Tuning a nanobody against the phosphocarrier protein HPr

The target is phosphocarrier protein HPr from an unclassified Anaerotruncus; the sequence may be one domain of it.

Target sequence: MKEFHYTIRDELGLHARPASLLVKKAGELSSRIVVVKKGRKVDARRLFGVMSLGIRCGDAIKFKLEGPKEEEEAELLKRFCENTF

Starting nanobody, numbered sequentially along the chain: QVQLVESGGGLVQAGGSLTLSCVASGRIDGEDDMGWFRQAPGKEREFVAAIYWRESTINYADSVKGRFTISRDDAKNTVYLQMNSLKPEETAVYYCAALRGPYRIRSLQFVLYWGQGTQVTVSS

The predicted pose of the binder on its target:
């Protein structure tokens, strides 16, 4: 299992558009990916789940990746976050 | 093509209750995730509750947990939101939403449908 923290920079937070992009990216990866905010955990592949976290600009969240490629895919996901939200 | 029609909104006193309904027309095969969102004047549309088709999972926004209940009746193609102990700050237009194909995300083919909204006004 690999994990990292990320602080949201998008001024509207993780709203429908960036949430959809995250869900699509998670679907391209082989790892099981969970998004965590203040103890709440949701599957990164479920759009309404991700949106249920109410993530706003400046919020810190955690990603947990589990799978054979978890280290490589954690780095890919981190770069994706930095370029997207 | 799917159309979502909300109903059940109205004026209610603080502490009161309302039940919202969302009837789907067109083809819904019962494999869609369903949810409720709301938008108060001058604010962003925010998540309220969702019910997931396959996992029997329900999620609520923290602000409504314990007071609101989402449910669905697949025979009637209807999703309900029971709202209890309503507060004035919950005055908003409430929108039903449907997400078709969430389990096919690797194909990048999912469609998000919105209803027209129903007004809920909670007076003090």
């Amino acid at each position: 299992m690999k994990e990292f923290h990320y602080t949201i920079r998008d001024e509207l937070g993780l709203h429908a558009r960036p949430a959809s992009l995250l869900v699509k990216k998670a679907g391209e990866l082989s790892s099981r990916i969970v998004v965590v905010k203040k103890g709440r955990k949701v599957d990164a592949r479920r759009l309404f789940g991700v949106m249920s976290l109410g993530i706003r600009c400046g919020d810190a969240i955690k990603f947990k990746l589990e799978g054979p490629k978890e280290e490589e895919e954690a780095e890919l996901l981190k770069r994706f976050c930095e370029n997207t939200f | 093509q799917v159309q979502l029609v909300e109903s059940g909104g109205g004026l209610v006193q603080a502490g009161g209750s309302l039940t919202l309904s969302c009837v789907a027309s067109g083809r819904i095969d019962g494999e869609d995730d369903m949810g409720w969102f709301r938008q108060a004047p001058g604010k962003e549309r925010e998540f309220v509750a969702a019910i997931y088709w396959r996992e029997s999972t329900i999620n609520y926004a923290d602000s409504v947990k314990g007071r609101f209940t989402i449910s669905r009746d697949d025979a009637k193609n209807t999703v309900y939101l029971q709202m209890n102990s309503l507060k004035p700050e919950e005055t908003a237009v409430y929108y039903c939403a449907a997400l078709r194909g969430p389990y096919r995300i690797r194909s990048l083919q999912f469609v998000l449908y919105w209803g027209q909204g129903t007004q809920v006004t909670v007076s003090s």

Structures and outcomes alike are computed, not measured: each binding effect is read from a modelled complex and how favorable its interface looks, so whether any design really binds is unknown.

1. When G35R/Y52G is introduced into the starting design, the first incumbent, predicted binding to the target declines sharply. The model no longer settles on a reliable pose. In the incumbent, G35 in CDR1 only grazes the target's F48, while Y52 in CDR2 packs on F48 and hydrogen-bonds through its side chain to the backbone of the target's G49. Glycine has no side chain to replace either contact, which may explain part of the loss; the bulky arginine may add to it. The incumbent stays.

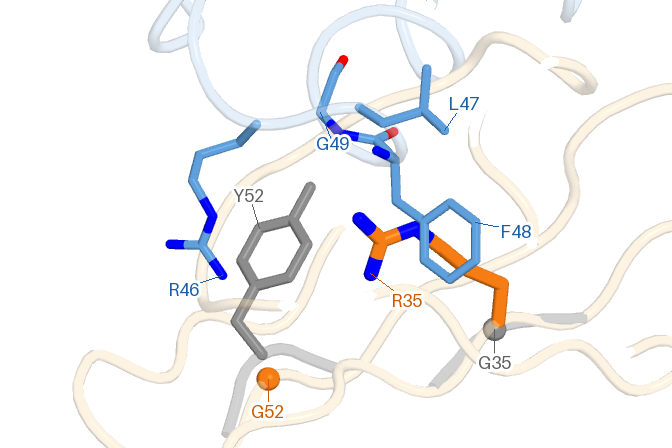
Close-up of G35R and Y52G, the variant laid onto the earlier design's pose, with target residues R46, L47, F48 and G49; old side chains are gray, new ones orange and the target's residues blue. These views use one predicted model apiece and draw its polar contacts as dashes; the discussion ignores those that don't recur across predictions.

2. Put simply, G35Y/Y52F/A97T is predicted to make this binder stick to the target far less tightly. Again no dependable pose emerges. Phenylalanine at 52 keeps the aromatic ring but lacks the hydroxyl, so it cannot make tyrosine's side-chain hydrogen bond to the backbone of G49. That is a plausible cost, but G35Y and A97T (a CDR3 position that just brushes the target's F48) change at the same time, and the round cannot separate them. The incumbent stays.

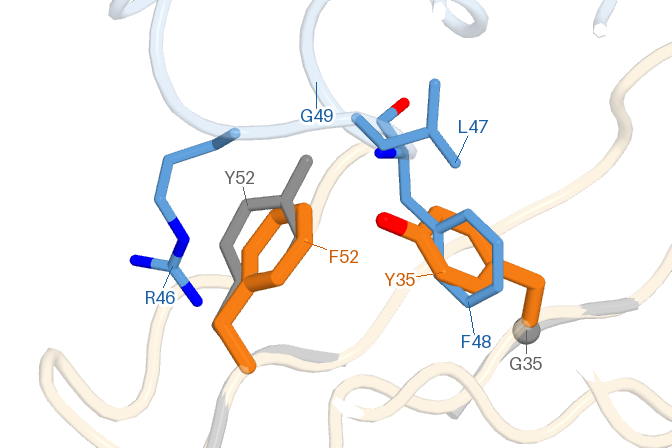
Close-up of G35Y and Y52F, the variant laid onto the earlier design's pose, with target residues R46, L47, F48 and G49.

3. Owing to G35R/Y52K/L112I, the complex is predicted to weaken greatly, and its pose cannot be trusted. L112, in CDR3, packs on the target's F48 in the incumbent, as Y52 does. Lysine at 52 gives up the aromatic ring and brings a positive charge close to the target's R46, which may be unfavorable. With three substitutions made together, none can be singled out. The incumbent stays.

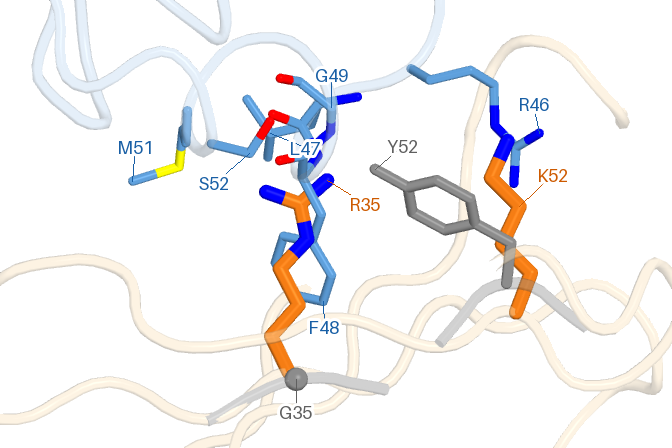
Close-up of G35R and Y52K, the variant laid onto the earlier design's pose, with target residues R46, L47, F48, G49, M51 and S52.

4. Predicted affinity for the E31V/E55D/L108I variant goes up. In CDR1, position 31 has no lasting target contact before or after. In CDR2, D55 keeps the salt bridge that E55 makes with the target's R46. In CDR3, L108 packs on the target's K24, and I108 gives that up. Elsewhere, the binder's F47 gains packing on F48 and its F110 on L47, while D33 loses its salt bridge with R46. The added hydrophobic packing may outweigh the lost charge pair, though no single substitution earns the credit. All three are carried forward in the new incumbent.

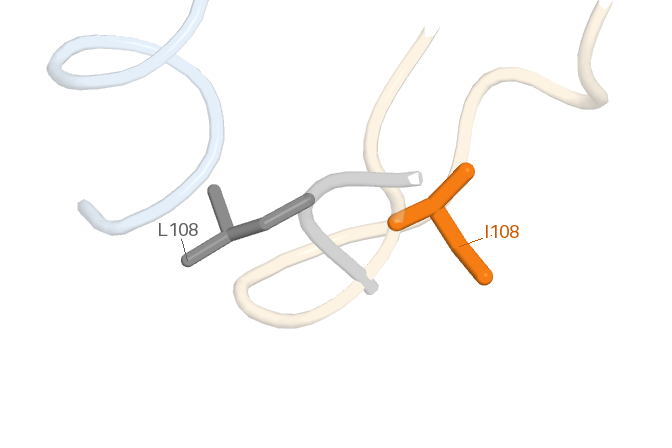
Close-up of L108I, the old binder laid onto the new pose, with no target residue close enough to be drawn.

5. When G35P/R106K is introduced into the incumbent, predicted binding to the target falls steeply, and the pose is lost. R106, in CDR3, lightly touches the target's G27, E28 and S30. Lysine preserves its positive charge, so charge alone does not account for the result. Proline, like the arginine and tyrosine tried earlier at 35, is larger than glycine, and crowding is one possible reason. The incumbent stays.

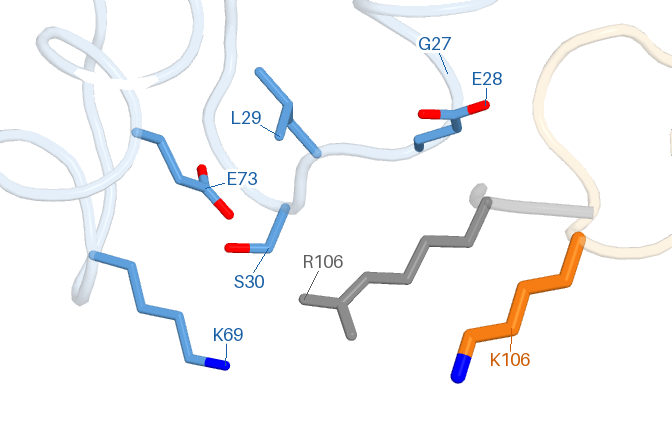
Close-up of R106K, with target residues G27, E28, L29, S30, K69 and E73.

6. Put simply, M34F/D55W is predicted to make this binder stick to the target much less tightly. The modelled complex loses its definition. M34, in CDR1, makes only slight contact with the target's F48, whereas D55 holds a salt bridge with R46. Tryptophan carries no negative charge to pair with that arginine, a likely part of the loss, although M34F is not tested separately. The incumbent stays.

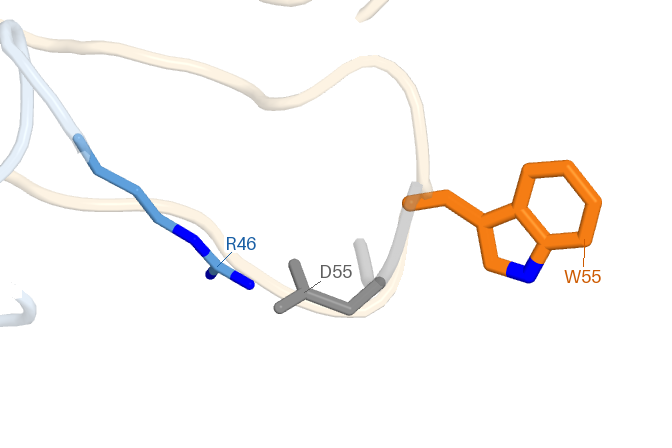
Close-up of D55W, the variant laid onto the earlier design's pose, with target residue R46.

7. Owing to Y52F/N59L/L112Q, the complex is predicted to weaken severely, with no pose to rely on. In this incumbent, Y52 packs on the target's R46, N59 (also CDR2) packs on S52, and L112 packs on F48. Glutamine at 112 puts a polar group against the greasy ring of F48, which is a plausible penalty. The other two substitutions may contribute as well. The incumbent stays.

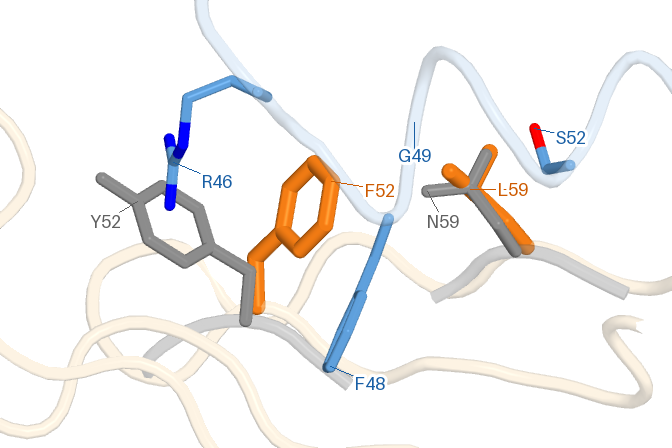
Close-up of Y52F and N59L, with target residues R46, F48, G49 and S52.

8. Predicted affinity for the Y103L/L112W variant goes down. Position 103, in CDR3, has no firm target contact with either residue. W112 reaches more of the target than L112 did, packing on L47 and M51 as well as F48. Yet the binder's A97 loses its packing on F48, and F110 loses K24. The large tryptophan may push these neighbors aside, so a wider contact at one position need not help the whole interface. The incumbent stays.

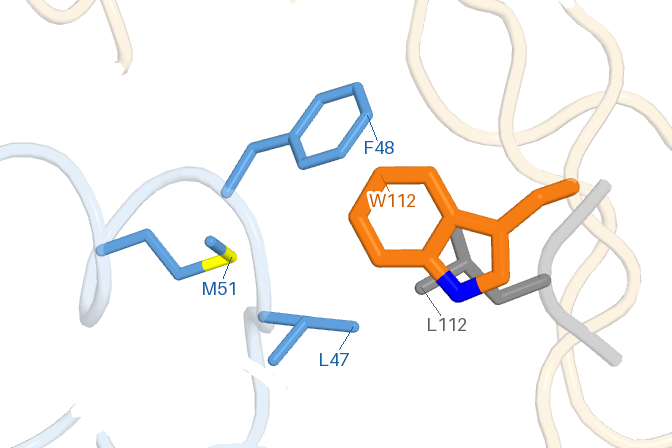
Close-up of L112W, with target residues L47, F48 and M51.

9. When R104K/Q109V is introduced into the incumbent, predicted binding to the target holds about steady. Both positions are in CDR3, and neither has a lasting target contact before or after the change. That fits the flat result: side chains that do not engage the target have little direct say in binding. With no gain, the substitutions are not kept, and the incumbent stays.

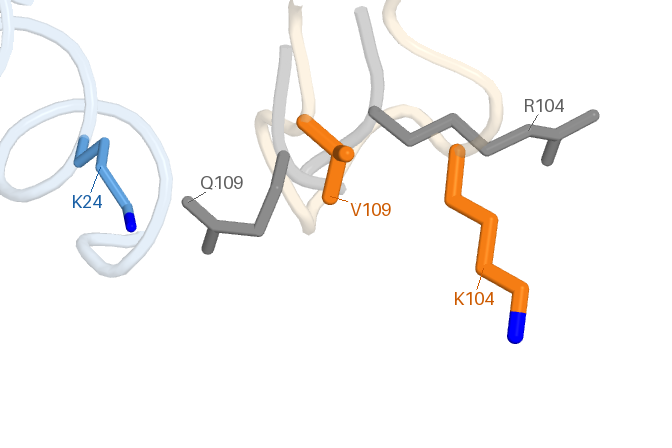
Close-up of R104K and Q109V, with target residue K24.

10. Put simply, D33I/Y103Q is predicted to make this binder stick to the target far less tightly. The model finds no convincing arrangement of the two proteins. D33, in CDR1, packs on the target's F48 in the incumbent; Y103 touches nothing steadily. Isoleucine removes a negative charge from a spot near the target's positively charged R46, a possible reason for the drop, though Y103Q came along with it. The incumbent stays.

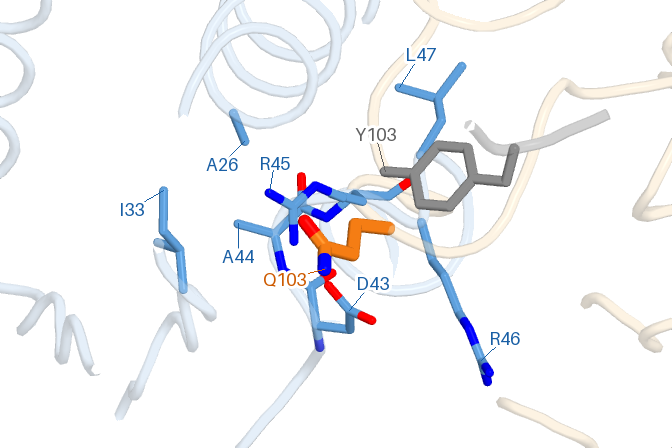
Close-up of Y103Q, the variant laid onto the earlier design's pose, with target residues A26, I33, D43, A44, R45, R46 and L47.

11. Owing to D33E/P102I, the complex is predicted to strengthen. E33 still packs on the target's F48, now packs on R46 too, and its side chain hydrogen-bonds to the backbone of L47 and F48. Glutamate keeps aspartate's charge on a longer side chain, which may help it reach these partners. Position 102, in CDR3, has no steady contact either way. Nearby, R106 gains packing on the target's S30, and S107 forms a backbone-to-backbone hydrogen bond with G27. Both substitutions are carried forward in the new incumbent.

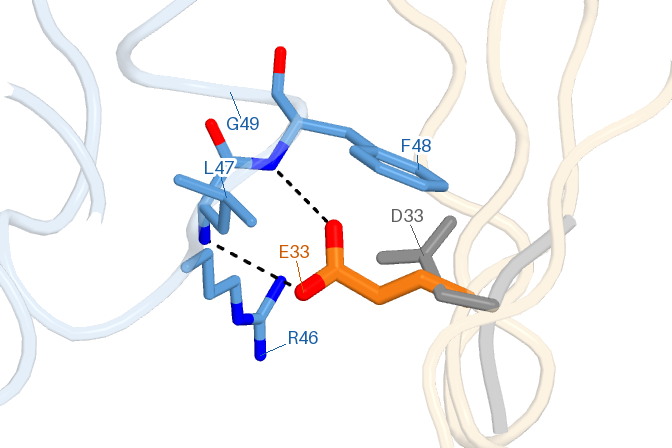
Close-up of D33E, with target residues R46, L47, F48 and G49.

12. Predicted affinity for the E33D/A50Y/L99F variant goes down by a large margin. D33 regains a salt bridge with the target's R46 but loses glutamate's hydrogen bonds to the backbone of L47 and F48. In CDR2, Y50 packs on F48, G49 and S52, where A50 met only F48; in CDR3, F99 packs on L47 and F48 as L99 did. L112 gains L47, while F47 loses F48, D55 loses its salt bridge with R46, and N59 loses S52. The bulk of Y50 may disturb its neighbors, but these mixed contacts do not fully explain so large a drop. The incumbent stays.

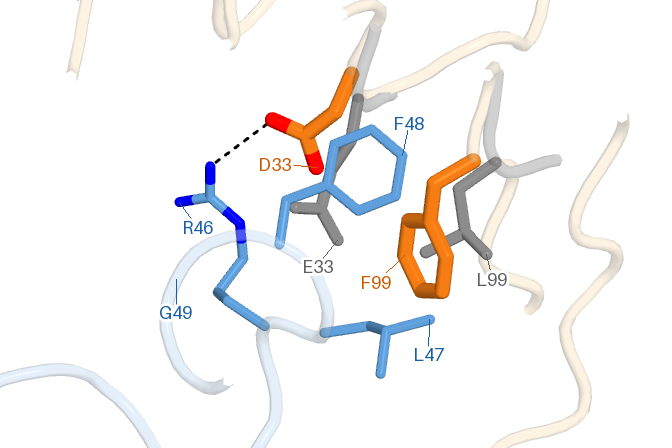
Close-up of E33D and L99F, with target residues R46, L47, F48 and G49.

13. When Y103R/L112I is introduced into the incumbent, predicted binding to the target improves. R103 now hydrogen-bonds through its side chain to the backbone of the target's R45, where Y103 had no steady contact. I112 packs on L47 instead of F48, and N59 gains a hydrogen bond to R40. Arginine's long, polar side chain may account for the new bond at 103, but the two substitutions are not separated. L112I also appeared in round 3, so its value may depend on its companions. Both are carried forward in the new incumbent.

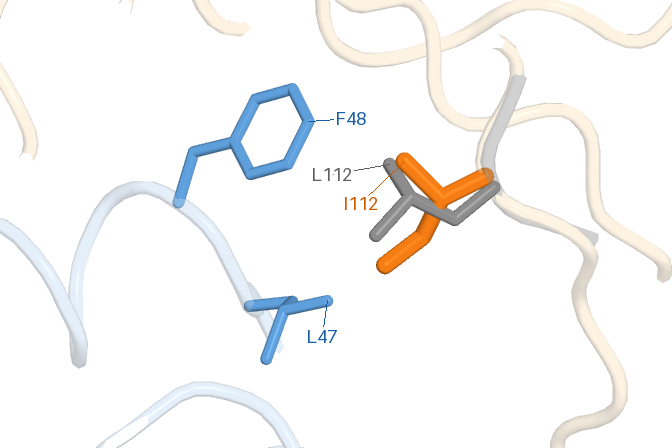
Close-up of L112I, with target residues L47 and F48.

14. Put simply, A98L/I108P is predicted to make this binder stick to the target much less tightly. A98, in CDR3, barely meets the target's F48, and L98 has no lasting contact. I108 packs on V23, G27 and R45 in this incumbent; P108 packs on K24 and G27 instead. I112 gains F48, but S107 loses its backbone hydrogen bond with G27, and R106 no longer sits near the like-charged K69. Proline's rigidity may disturb this stretch of CDR3, though A98L could also matter. The incumbent stays.

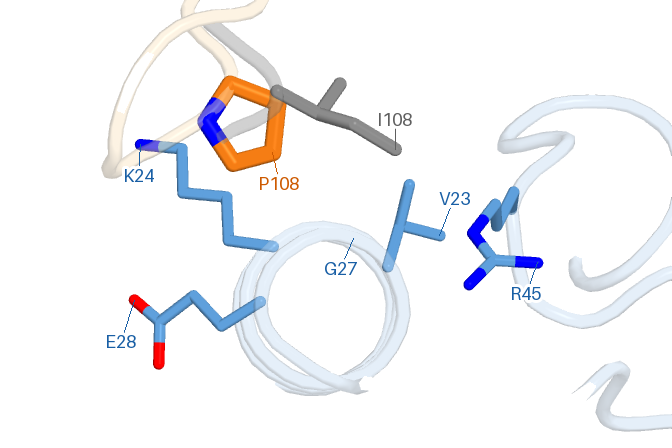
Close-up of I108P, with target residues V23, K24, G27, E28 and R45.

15. Owing to R106Y/I108Y/F110V, the complex is predicted to weaken. R106 packs on the target's L29 and S30, while Y106 merely skims E28. Y108 keeps V23 and G27 but drops R45. F110 packs on S20, V23, K24 and L47; V110 touches three of these only lightly. R103 gains a hydrogen bond to the backbone of G27 but comes near the like-charged R45, I112 gains F48, and S107 loses its backbone bond with G27. Valine's smaller, non-aromatic side chain probably covers less surface than phenylalanine's. The incumbent stays.

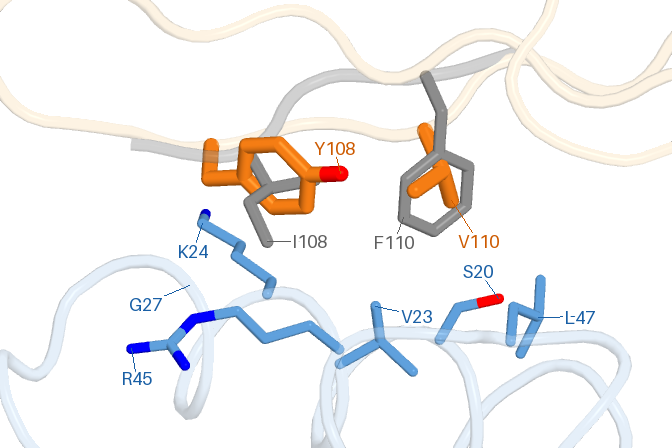
Close-up of I108Y and F110V, with target residues S20, V23, K24, G27, R45 and L47.

16. Predicted affinity for the E33N/D55Y/I108N variant drops heavily, and the pose falls apart. The incumbent's E33 packs on the target's R46 and F48 and bonds to the backbone of L47 and F48; D55 pairs with R46; I108 packs on V23, G27 and R45. The variant removes two negative charges facing a positively charged part of the target, a likely contributor. I108N also swaps a greasy side chain for a polar one, so the blame remains shared. The incumbent stays.

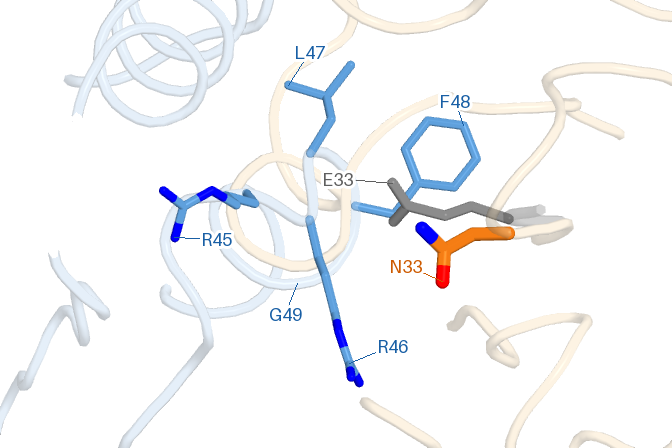
Close-up of E33N, the variant laid onto the earlier design's pose, with target residues R45, R46, L47, F48 and G49.

17. When L99E/S107G is introduced into the incumbent, predicted binding to the target declines greatly. E99 looks busy: it forms a salt bridge with the target's R46, hydrogen-bonds to the backbone of L47 and packs on F48. But the whole pose shifts. E33 loses its packing on R46 and both backbone hydrogen bonds, G107 has no firm contact, and F110 now packs on R46. Two negatively charged side chains may compete for the same patch, though S107G could also contribute. The incumbent stays.

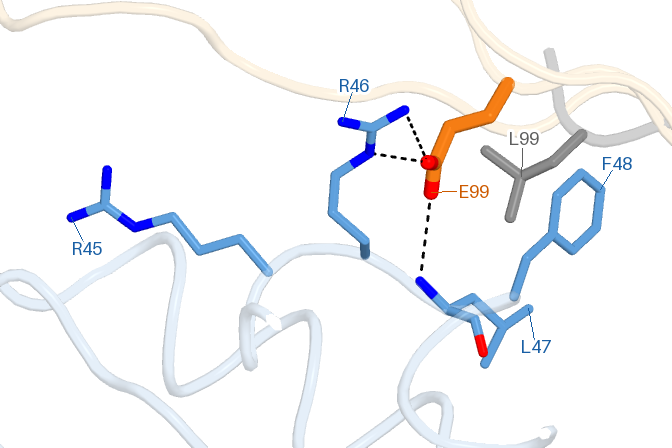
Close-up of L99E, with target residues R45, R46, L47 and F48.

18. Put simply, L99V/R106G is predicted to make this binder stick to the target less tightly. V99 still packs on the target's L47 and F48. G106 loses R106's packing on L29 and S30, as expected of a residue with no side chain, and F47 loses M51. The missing arginine is the more visible change, but the smaller valine may matter too. The incumbent stays.

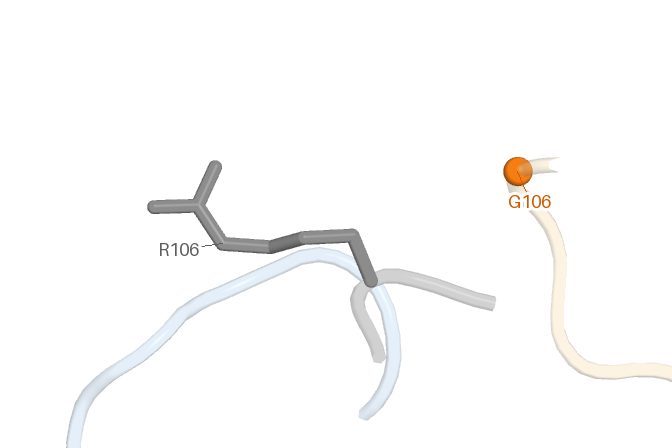
Close-up of R106G, the old binder laid onto the new pose, with no target residue close enough to be drawn.

The best design overall is the incumbent set in round 13. It differs from the start by E31V, D33E, E55D, P102I, Y103R, L108I and L112I, and its predicted binding is far better than the starting design's.

Final nanobody: QVQLVESGGGLVQAGGSLTLSCVASGRIDGVDEMGWFRQAPGKEREFVAAIYWRDSTINYADSVKGRFTISRDDAKNTVYLQMNSLKPEETAVYYCAALRGIRRIRSIQFVIYWGQGTQVTVSS

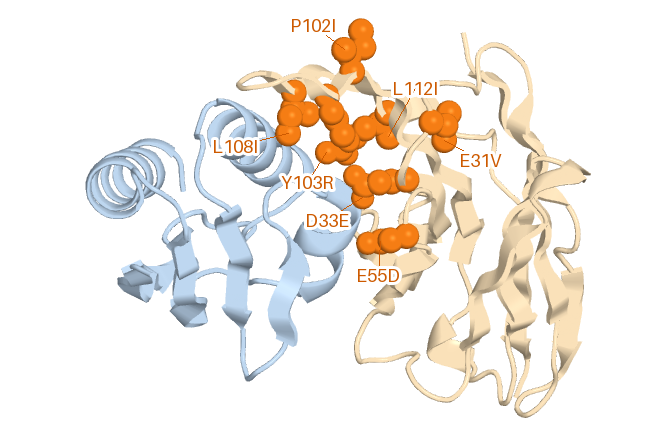
The whole final complex, with the target in pale blue, the binder in pale orange and the side chains that differ from the start as orange spheres.

What does this target want from a binder? The predictions favor acids facing the target's R46: glutamate at 33, which also bonds to the backbone of L47 and F48, and aspartate at 55. Every variant that removes either charge does far worse, though always alongside other substitutions. Around L47 and F48 they favor greasy side chains of moderate size: leucine at 99 and isoleucine at 112, with F37, F47, A50 and A97 in support. Tryptophan or glutamine at 112 fares worse, as does glutamate at 99, even though it finds partners of its own.

Along the target's other face, from S20 to S30, they favor phenylalanine at 110, isoleucine at 108 and arginine at 106, despite the nearby like charge of K69. Arginine at 103 adds a bond to the backbone of R45. At 35, keep glycine, since every replacement there accompanies a large loss; at 52, keep tyrosine for the same reason. Avoid judging a substitution by its own contacts alone: W112 and E99 both gain partners while the rest of the interface suffers. Most of these substitutions were tried in company, so each lesson is a lead to test singly, not a settled rule.